# Mutating a nanobody against ThiS

The target was ThiS, a thiamine biosynthesis protein from Leptospirillum. All structures and binding outcomes here were predicted by computer, not measured.

Target sequence: MDPEIHLSIPHPERTLTVVNHQTGTTLHLKPVKTVQALLRVLGLTPETVLVIQEDALLCDDDPLDPERPVEVRPVISGGSRP

Starting nanobody: QVQLQESGGGLVQAGGSLRLSCAASGTTISIYNVGWYRQAPGKERELVAGIKRSGGTAYADSVKSRFTISRDNAKNTVYLQMNSLKPEDTAVYYCAAGGSGGRRNSYWGQGTQVTVSS

Numbering runs sequentially along each chain, not by an antibody scheme. Residues belong to the nanobody unless marked as the target's.

The starting design bound in the model through its framework and all three CDR loops. Framework Tyr37, Arg45 and Trp108 surrounded target Asp55, while Leu47 lay against target Ile52 and Leu57. CDR1 also touched target Leu57, CDR2 reached target Leu50, Asp60 and Ile76, and CDR3 met target Glu54 and Asp62. Each step mutated the best design so far, called the template.

## Step 1: Positions 50, 59 and 104

Asparagine went in place of Gly50, phenylalanine in place of Tyr59 and isoleucine in place of Arg104. Gly50 had no steady contact, Tyr59 rested on target Ile76, and Arg104 formed a salt bridge with target Glu54.

The set was expected to hurt binding badly. No reliable pose emerged, so the blame could not be assigned.

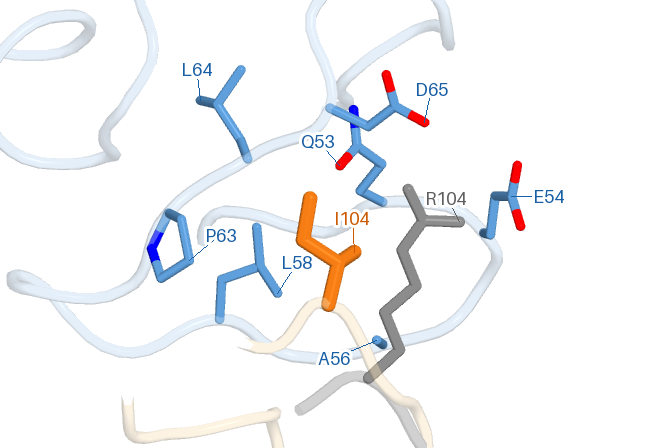
Isoleucine (orange) in place of Arg104 (gray), with target residues including Glu54 in blue. In every panel, a dashed line is a polar contact in that particular model; only those that persist from model to model count as bonds in the text.

## Step 2: Positions 35 and 102

Aspartate was put in place of Gly35, which grazed target Leu57, and glutamine in place of Gly102, whose backbone hydrogen-bonded to target Asp62.

This pair was expected to hurt greatly, and its placement was uncertain. A charge beside a leucine may have been costly.

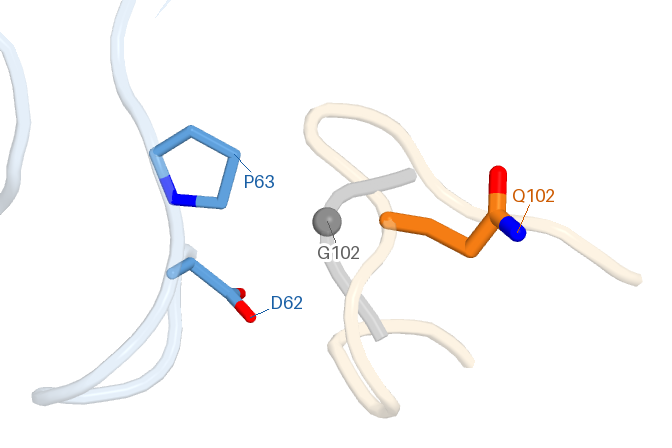
Glutamine in place of Gly102, with target Asp62 and Pro63.

## Step 3: Positions 35 and 50

This step had leucine in place of Gly35, at the edge of target Leu57, and phenylalanine in place of Gly50, which lacked a steady partner.

The mutations were expected to hurt, and gave no dependable pose. These glycines may have left room that the target needed.

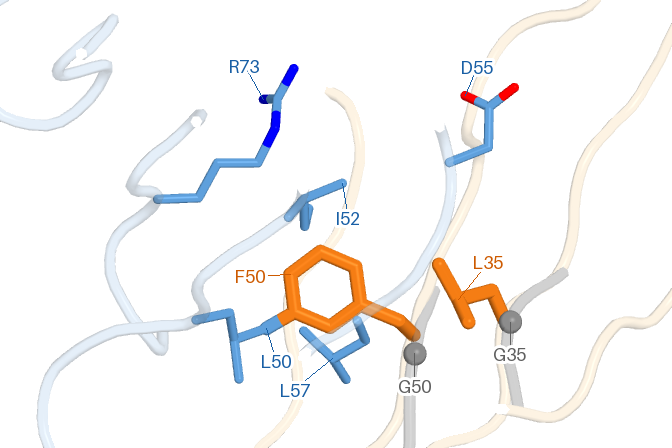
Leucine in place of Gly35 and phenylalanine in place of Gly50, with target Leu50, Ile52 and Leu57.

## Step 4: Positions 52, 57 and 104

Leucine came in place of Lys52, and asparagine in place of both Thr57 and Arg104. The old residues had paired with target Asp60, Ser77 and Glu54, respectively.

Predicted binding was about unchanged, and the template stayed. Leu52 packed against target Glu47, Leu50 and Val75, Asn57 made a backbone hydrogen bond with target Ile76, and Asn104 had no steady contact. Arg53 took over the salt bridge to target Asp60, so gains and losses may have cancelled.

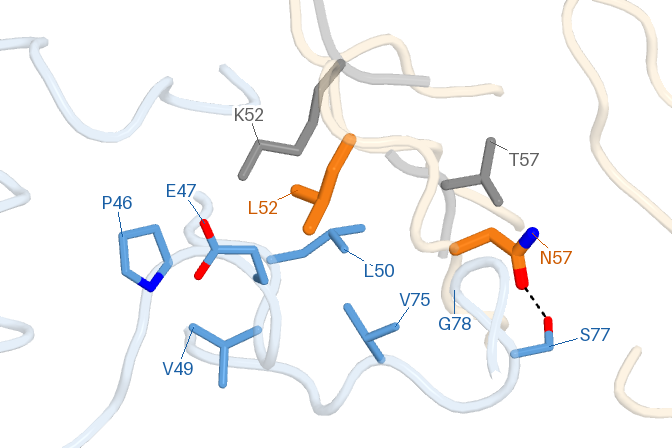
Leucine in place of Lys52 and asparagine in place of Thr57, with target Glu47, Leu50, Val75 and Ser77.

## Step 5: Positions 50, 51 and 99

Tyrosine went in place of both Gly50 and Ile51, neither a steady contact, and aspartate in place of Gly99, which brushed target Leu57, Cys59 and Asp62.

Together they were expected to hurt severely. With no trustworthy pose, crowding and repulsion from target Asp62 were only possible explanations.

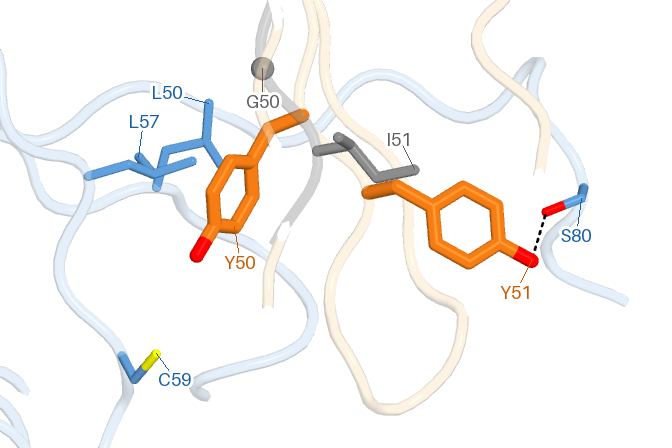
Tyrosines in place of Gly50 and Ile51, with target Leu50, Leu57 and Cys59.

## Step 6: Positions 33, 101 and 102

Histidine was put in place of Asn33, alanine in place of Gly101 and asparagine in place of Gly102. Asn33 had packed on target Leu57, Gly101 had skimmed target Asp62, and Gly102 had hydrogen-bonded to it.

The combination was expected to help and became the template. His33 covered target Cys59 as well as Leu57, while Arg53 left that cysteine. Ala101 had no steady contact and Asn102 only grazed target Asp62. The broader histidine ring was a plausible, though untested, source of the gain.

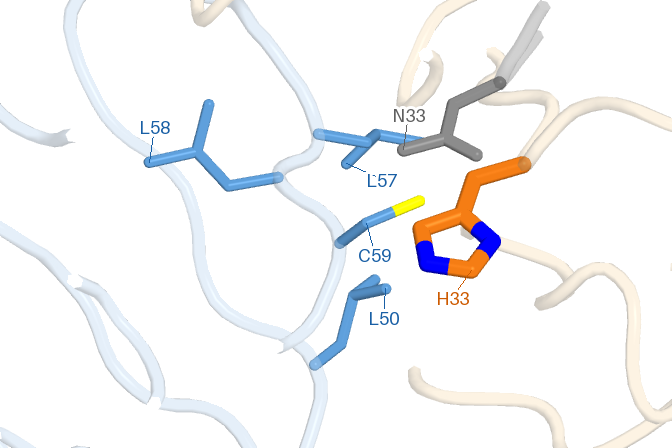
Histidine in place of Asn33, with target Leu57, Leu58 and Cys59.

## Step 7: Positions 52 and 98

Leucine went in place of Lys52, which in this template touched target Leu50 and hydrogen-bonded to the backbone of target Pro46 and Val49. Phenylalanine went in place of Gly98, which had brushed target Leu57.

Both were carried forward, as the pair was expected to help. Leu52 nestled against target Glu47, Leu50 and Val75, and Phe98 against target Ala56 and Leu57. Arg53 gained target Cys59 and Asp60, Ala101 made a backbone hydrogen bond to target Asp62, and Trp108 left target Asp55. Burying more nonpolar surface probably contributed, though neither mutation was isolated.

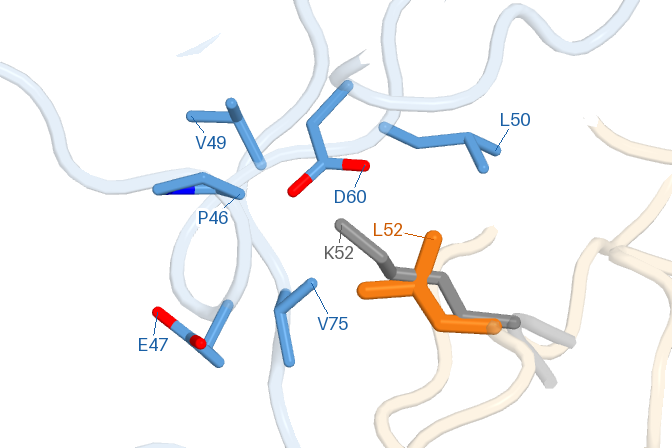
Leucine in place of Lys52, with target Glu47, Leu50 and Val75.

## Step 8: Positions 56 and 102

The mutations were isoleucine in place of Gly56, which skimmed target Val75, Ser77 and Gly78, and tyrosine in place of Asn102, which skimmed target Asp62 and Pro63.

They were expected to hurt substantially, and no convincing pose remained. Either site may have been too tight for the added bulk.

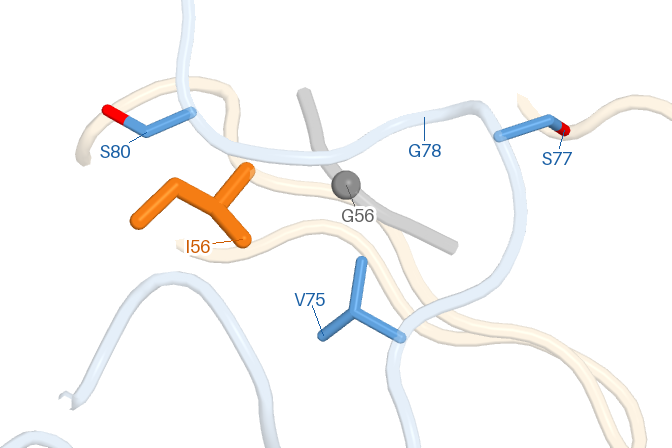
Isoleucine in place of Gly56, with target Val75, Ser77 and Gly78.

## Step 9: Position 102

Glycine returned in place of Asn102, which had lightly touched target Asp62 and Pro63.

This single mutation was expected to help and entered the template. Gly102 only grazed target Asp62, but Trp108 regained target Asp55. Glycine's backbone freedom perhaps let CDR3 settle better, which suggested that step 6 had gained despite its asparagine.

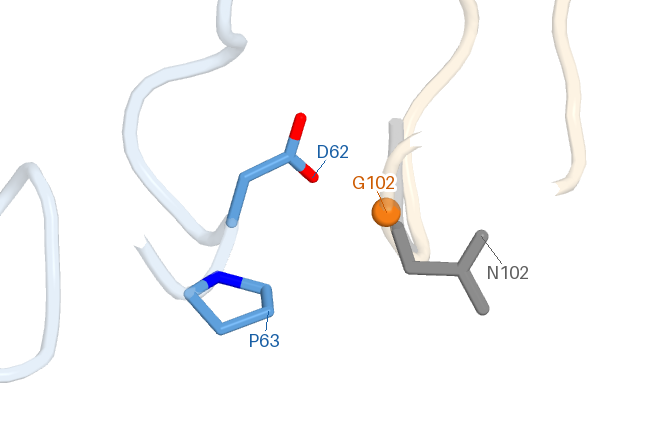
Glycine in place of Asn102, with target Asp62 and Pro63.

## Step 10: Positions 56 and 98

Proline was put in place of Gly56, in faint contact with target Val75, and tyrosine in place of Phe98, which lay on target Ala56 and Leu57.

The pair was expected to hurt considerably. Yet Pro56 and Ala58 both packed on target Val75, and Tyr98 kept the ring's contacts while hydrogen-bonding to the backbone of target Asp55. Tyr59 lost a backbone hydrogen bond to target Arg73. The contacts explained little, although loop strain or a buried hydroxyl could have been responsible.

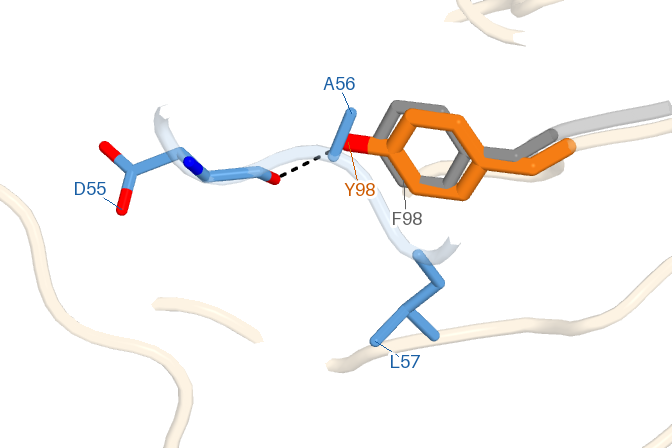
Tyrosine in place of Phe98, with target Asp55, Ala56 and Leu57.

## Step 11: Positions 34, 56 and 103

Methionine went in place of Val34, lysine in place of Gly56 and leucine in place of Arg103. The originals had just brushed target Leu57, Val75 and Ala56, respectively.

The three were expected to hurt heavily and yielded no credible pose. Losing Gly56 was a suspect shared with steps 8 and 10.

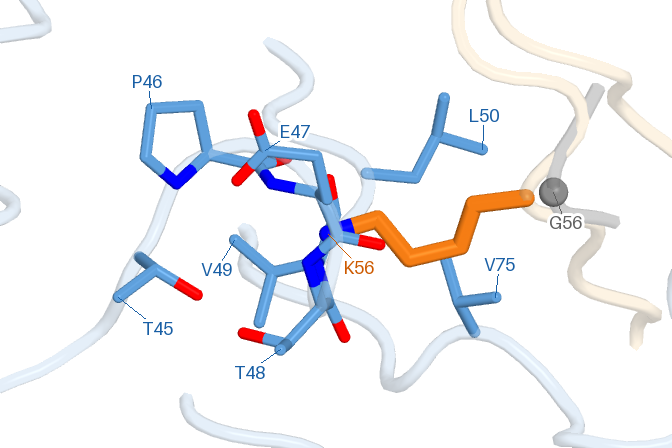
Lysine in place of Gly56, overlaid on the template's pose, with target Glu47, Leu50 and Val75.

## Step 12: Positions 98 and 101

Methionine came in place of Phe98, which covered target Ala56 and Leu57, and histidine in place of Ala101, whose backbone bonded to target Asp62.

These mutations were expected to hurt a great deal. His101 kept the backbone bond, but Met98 reached only target Ala56, and Tyr59 lost its bond to target Arg73. A flexible chain may have covered target Leu57 less well than a flat ring.

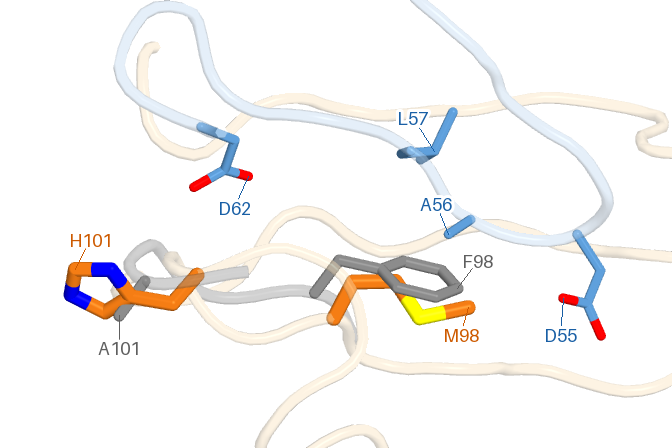
Methionine in place of Phe98 and histidine in place of Ala101, with target Ala56, Leu57 and Asp62.

## Step 13: Positions 98 and 100

Tyrosine went in place of Phe98, on target Ala56 and Leu57, and aspartate in place of Ser100, which skirted target Cys59, Asp61 and Asp62.

The exchange was expected to hurt sharply, leaving the pose unresolved. Repulsion from the two target aspartates was one likely factor.

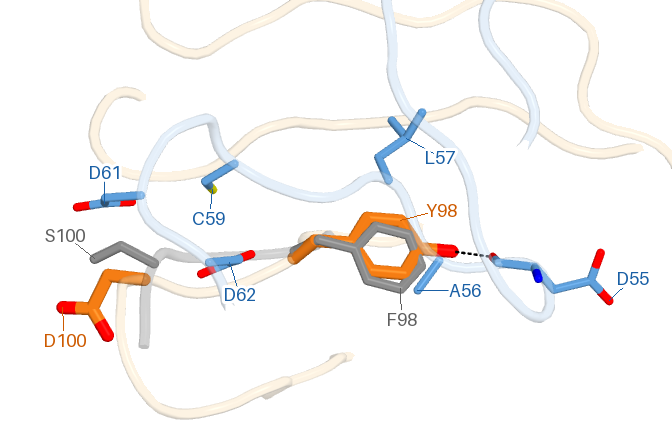
Tyrosine in place of Phe98 and aspartate in place of Ser100, with target Leu57, Asp61 and Asp62.

## Step 14: Position 59

Proline was put in place of Tyr59, which packed on target Ile76 and made a backbone hydrogen bond to target Arg73.

The mutation was expected to help, giving a new template. Pro59 kept the packing without the hydrogen bond. Leu52 gained target Val49 and Ala58 gained target Arg73, while Trp108 left target Asp55. A stiffer backbone may have seated CDR2 more snugly.

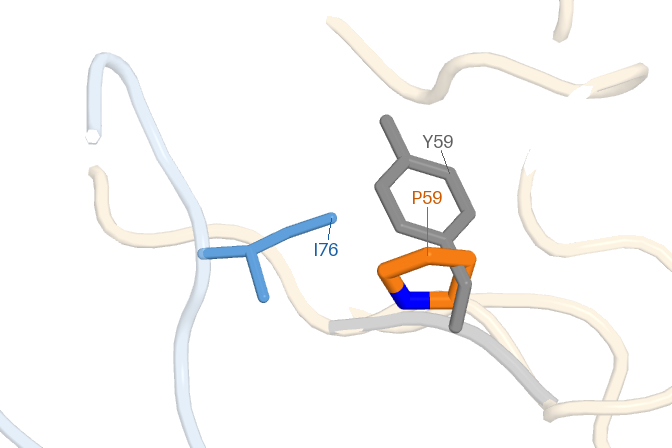
Proline in place of Tyr59, with target Ile76.

## Step 15: Positions 55, 59 and 100

Leucine went in place of Gly55, isoleucine in place of Pro59 and tyrosine in place of Ser100. Gly55 had no steady partner, Pro59 rested on target Ile76, and Ser100 hydrogen-bonded to target Asp61.

The trio was expected to hurt markedly. Leu55 merely brushed target Ser80, Ile59 only grazed target Arg73 and Ile76, and Leu52 lost target Val49. Tyr100 packed on target Asp61 without the hydrogen bond. Both loops seemed to fit less well.

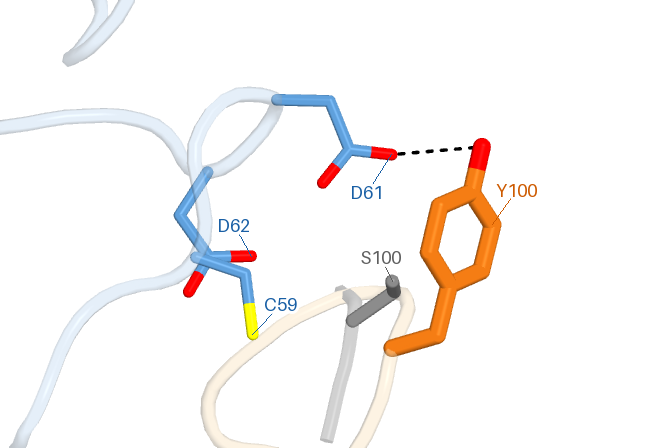
Tyrosine in place of Ser100, with target Cys59, Asp61 and Asp62.

## Step 16: Position 56

Alanine came in place of Gly56, which lightly touched target Val75.

Even this one methyl group was expected to hurt. Ala56 and Ala58 packed on target Val75, but Leu52 lost target Val49. Since every variant lacking Gly56 had fared worse, the loop probably needed glycine's small size or backbone angles.

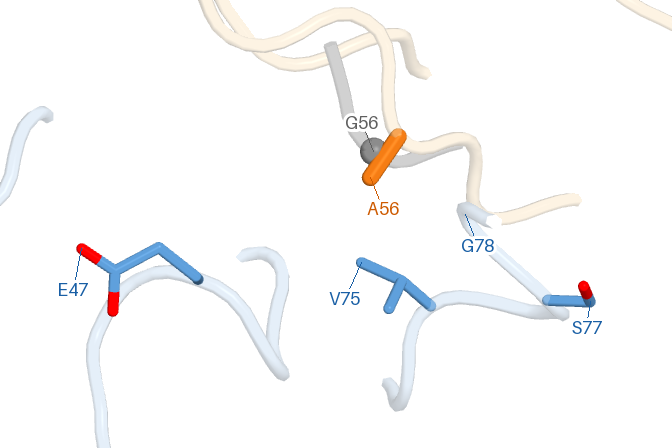
Alanine in place of Gly56, with target Glu47, Val75 and Ser77.

## Step 17: Positions 55, 57 and 98

Histidine went in place of Gly55, lysine in place of Thr57 and tyrosine in place of Phe98. Gly55 had no steady contact, Thr57 shared a backbone hydrogen bond with target Ile76, and Phe98 covered target Ala56 and Leu57.

The set was expected to hurt badly, with no reliable pose. Tyr98 had accompanied three large losses, but never appeared alone.

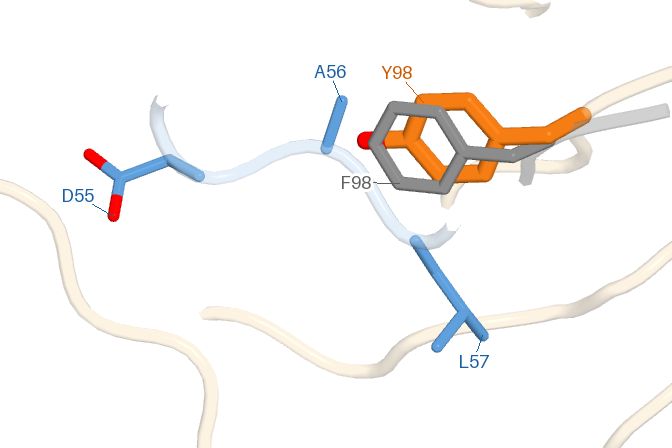
Tyrosine in place of Phe98, with target Asp55, Ala56 and Leu57.

## What ThiS wanted from a binder

The best design came from step 14. It carried His33, Leu52, Pro59, Phe98 and Ala101, and was predicted to bind far better than the start, with a confidently modelled interface.

Final sequence: QVQLQESGGGLVQAGGSLRLSCAASGTTISIYHVGWYRQAPGKERELVAGILRSGGTAPADSVKSRFTISRDNAKNTVYLQMNSLKPEDTAVYYCAAFGSAGRRNSYWGQGTQVTVSS

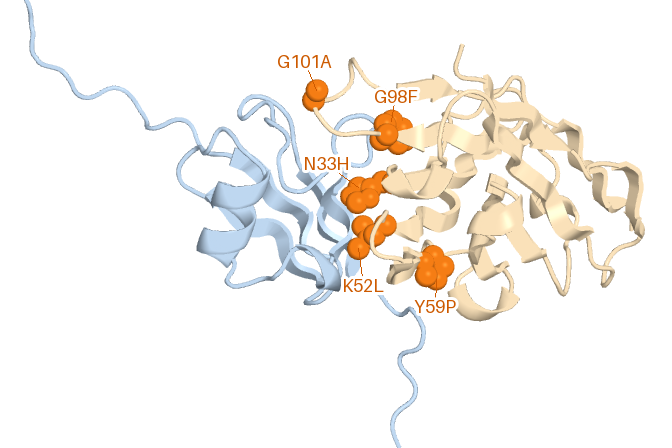
The final complex, with the target pale blue, the nanobody pale orange and the mutated side chains as orange spheres.

The predictions favored covering two nonpolar patches. His33, Leu47 and Phe98 enclosed target Leu57, while Leu52, Ala58 and Pro59 lay across target Val49, Leu50, Val75 and Ile76. Rings suited the first patch and aliphatic side chains the second.

Polar partners lined the edges: Tyr37 and Arg45 at target Asp55, Arg53 at target Asp60 and Asp61, and the nanobody's own Asp61 at target Arg73. Small residues at 100 to 102 hydrogen-bonded to target Asp61 and Asp62, and the backbone of Thr57 paired with target Ile76.

The predictions most directly favored proline at 59 and glycine at 56 and 102, each tested alone. With less certainty, because these mutations came in groups, they argued against filling the glycines at 35, 50 and 55, replacing Phe98, or putting aspartate near the target's acidic loop. Extra contacts alone did not ensure better predicted binding.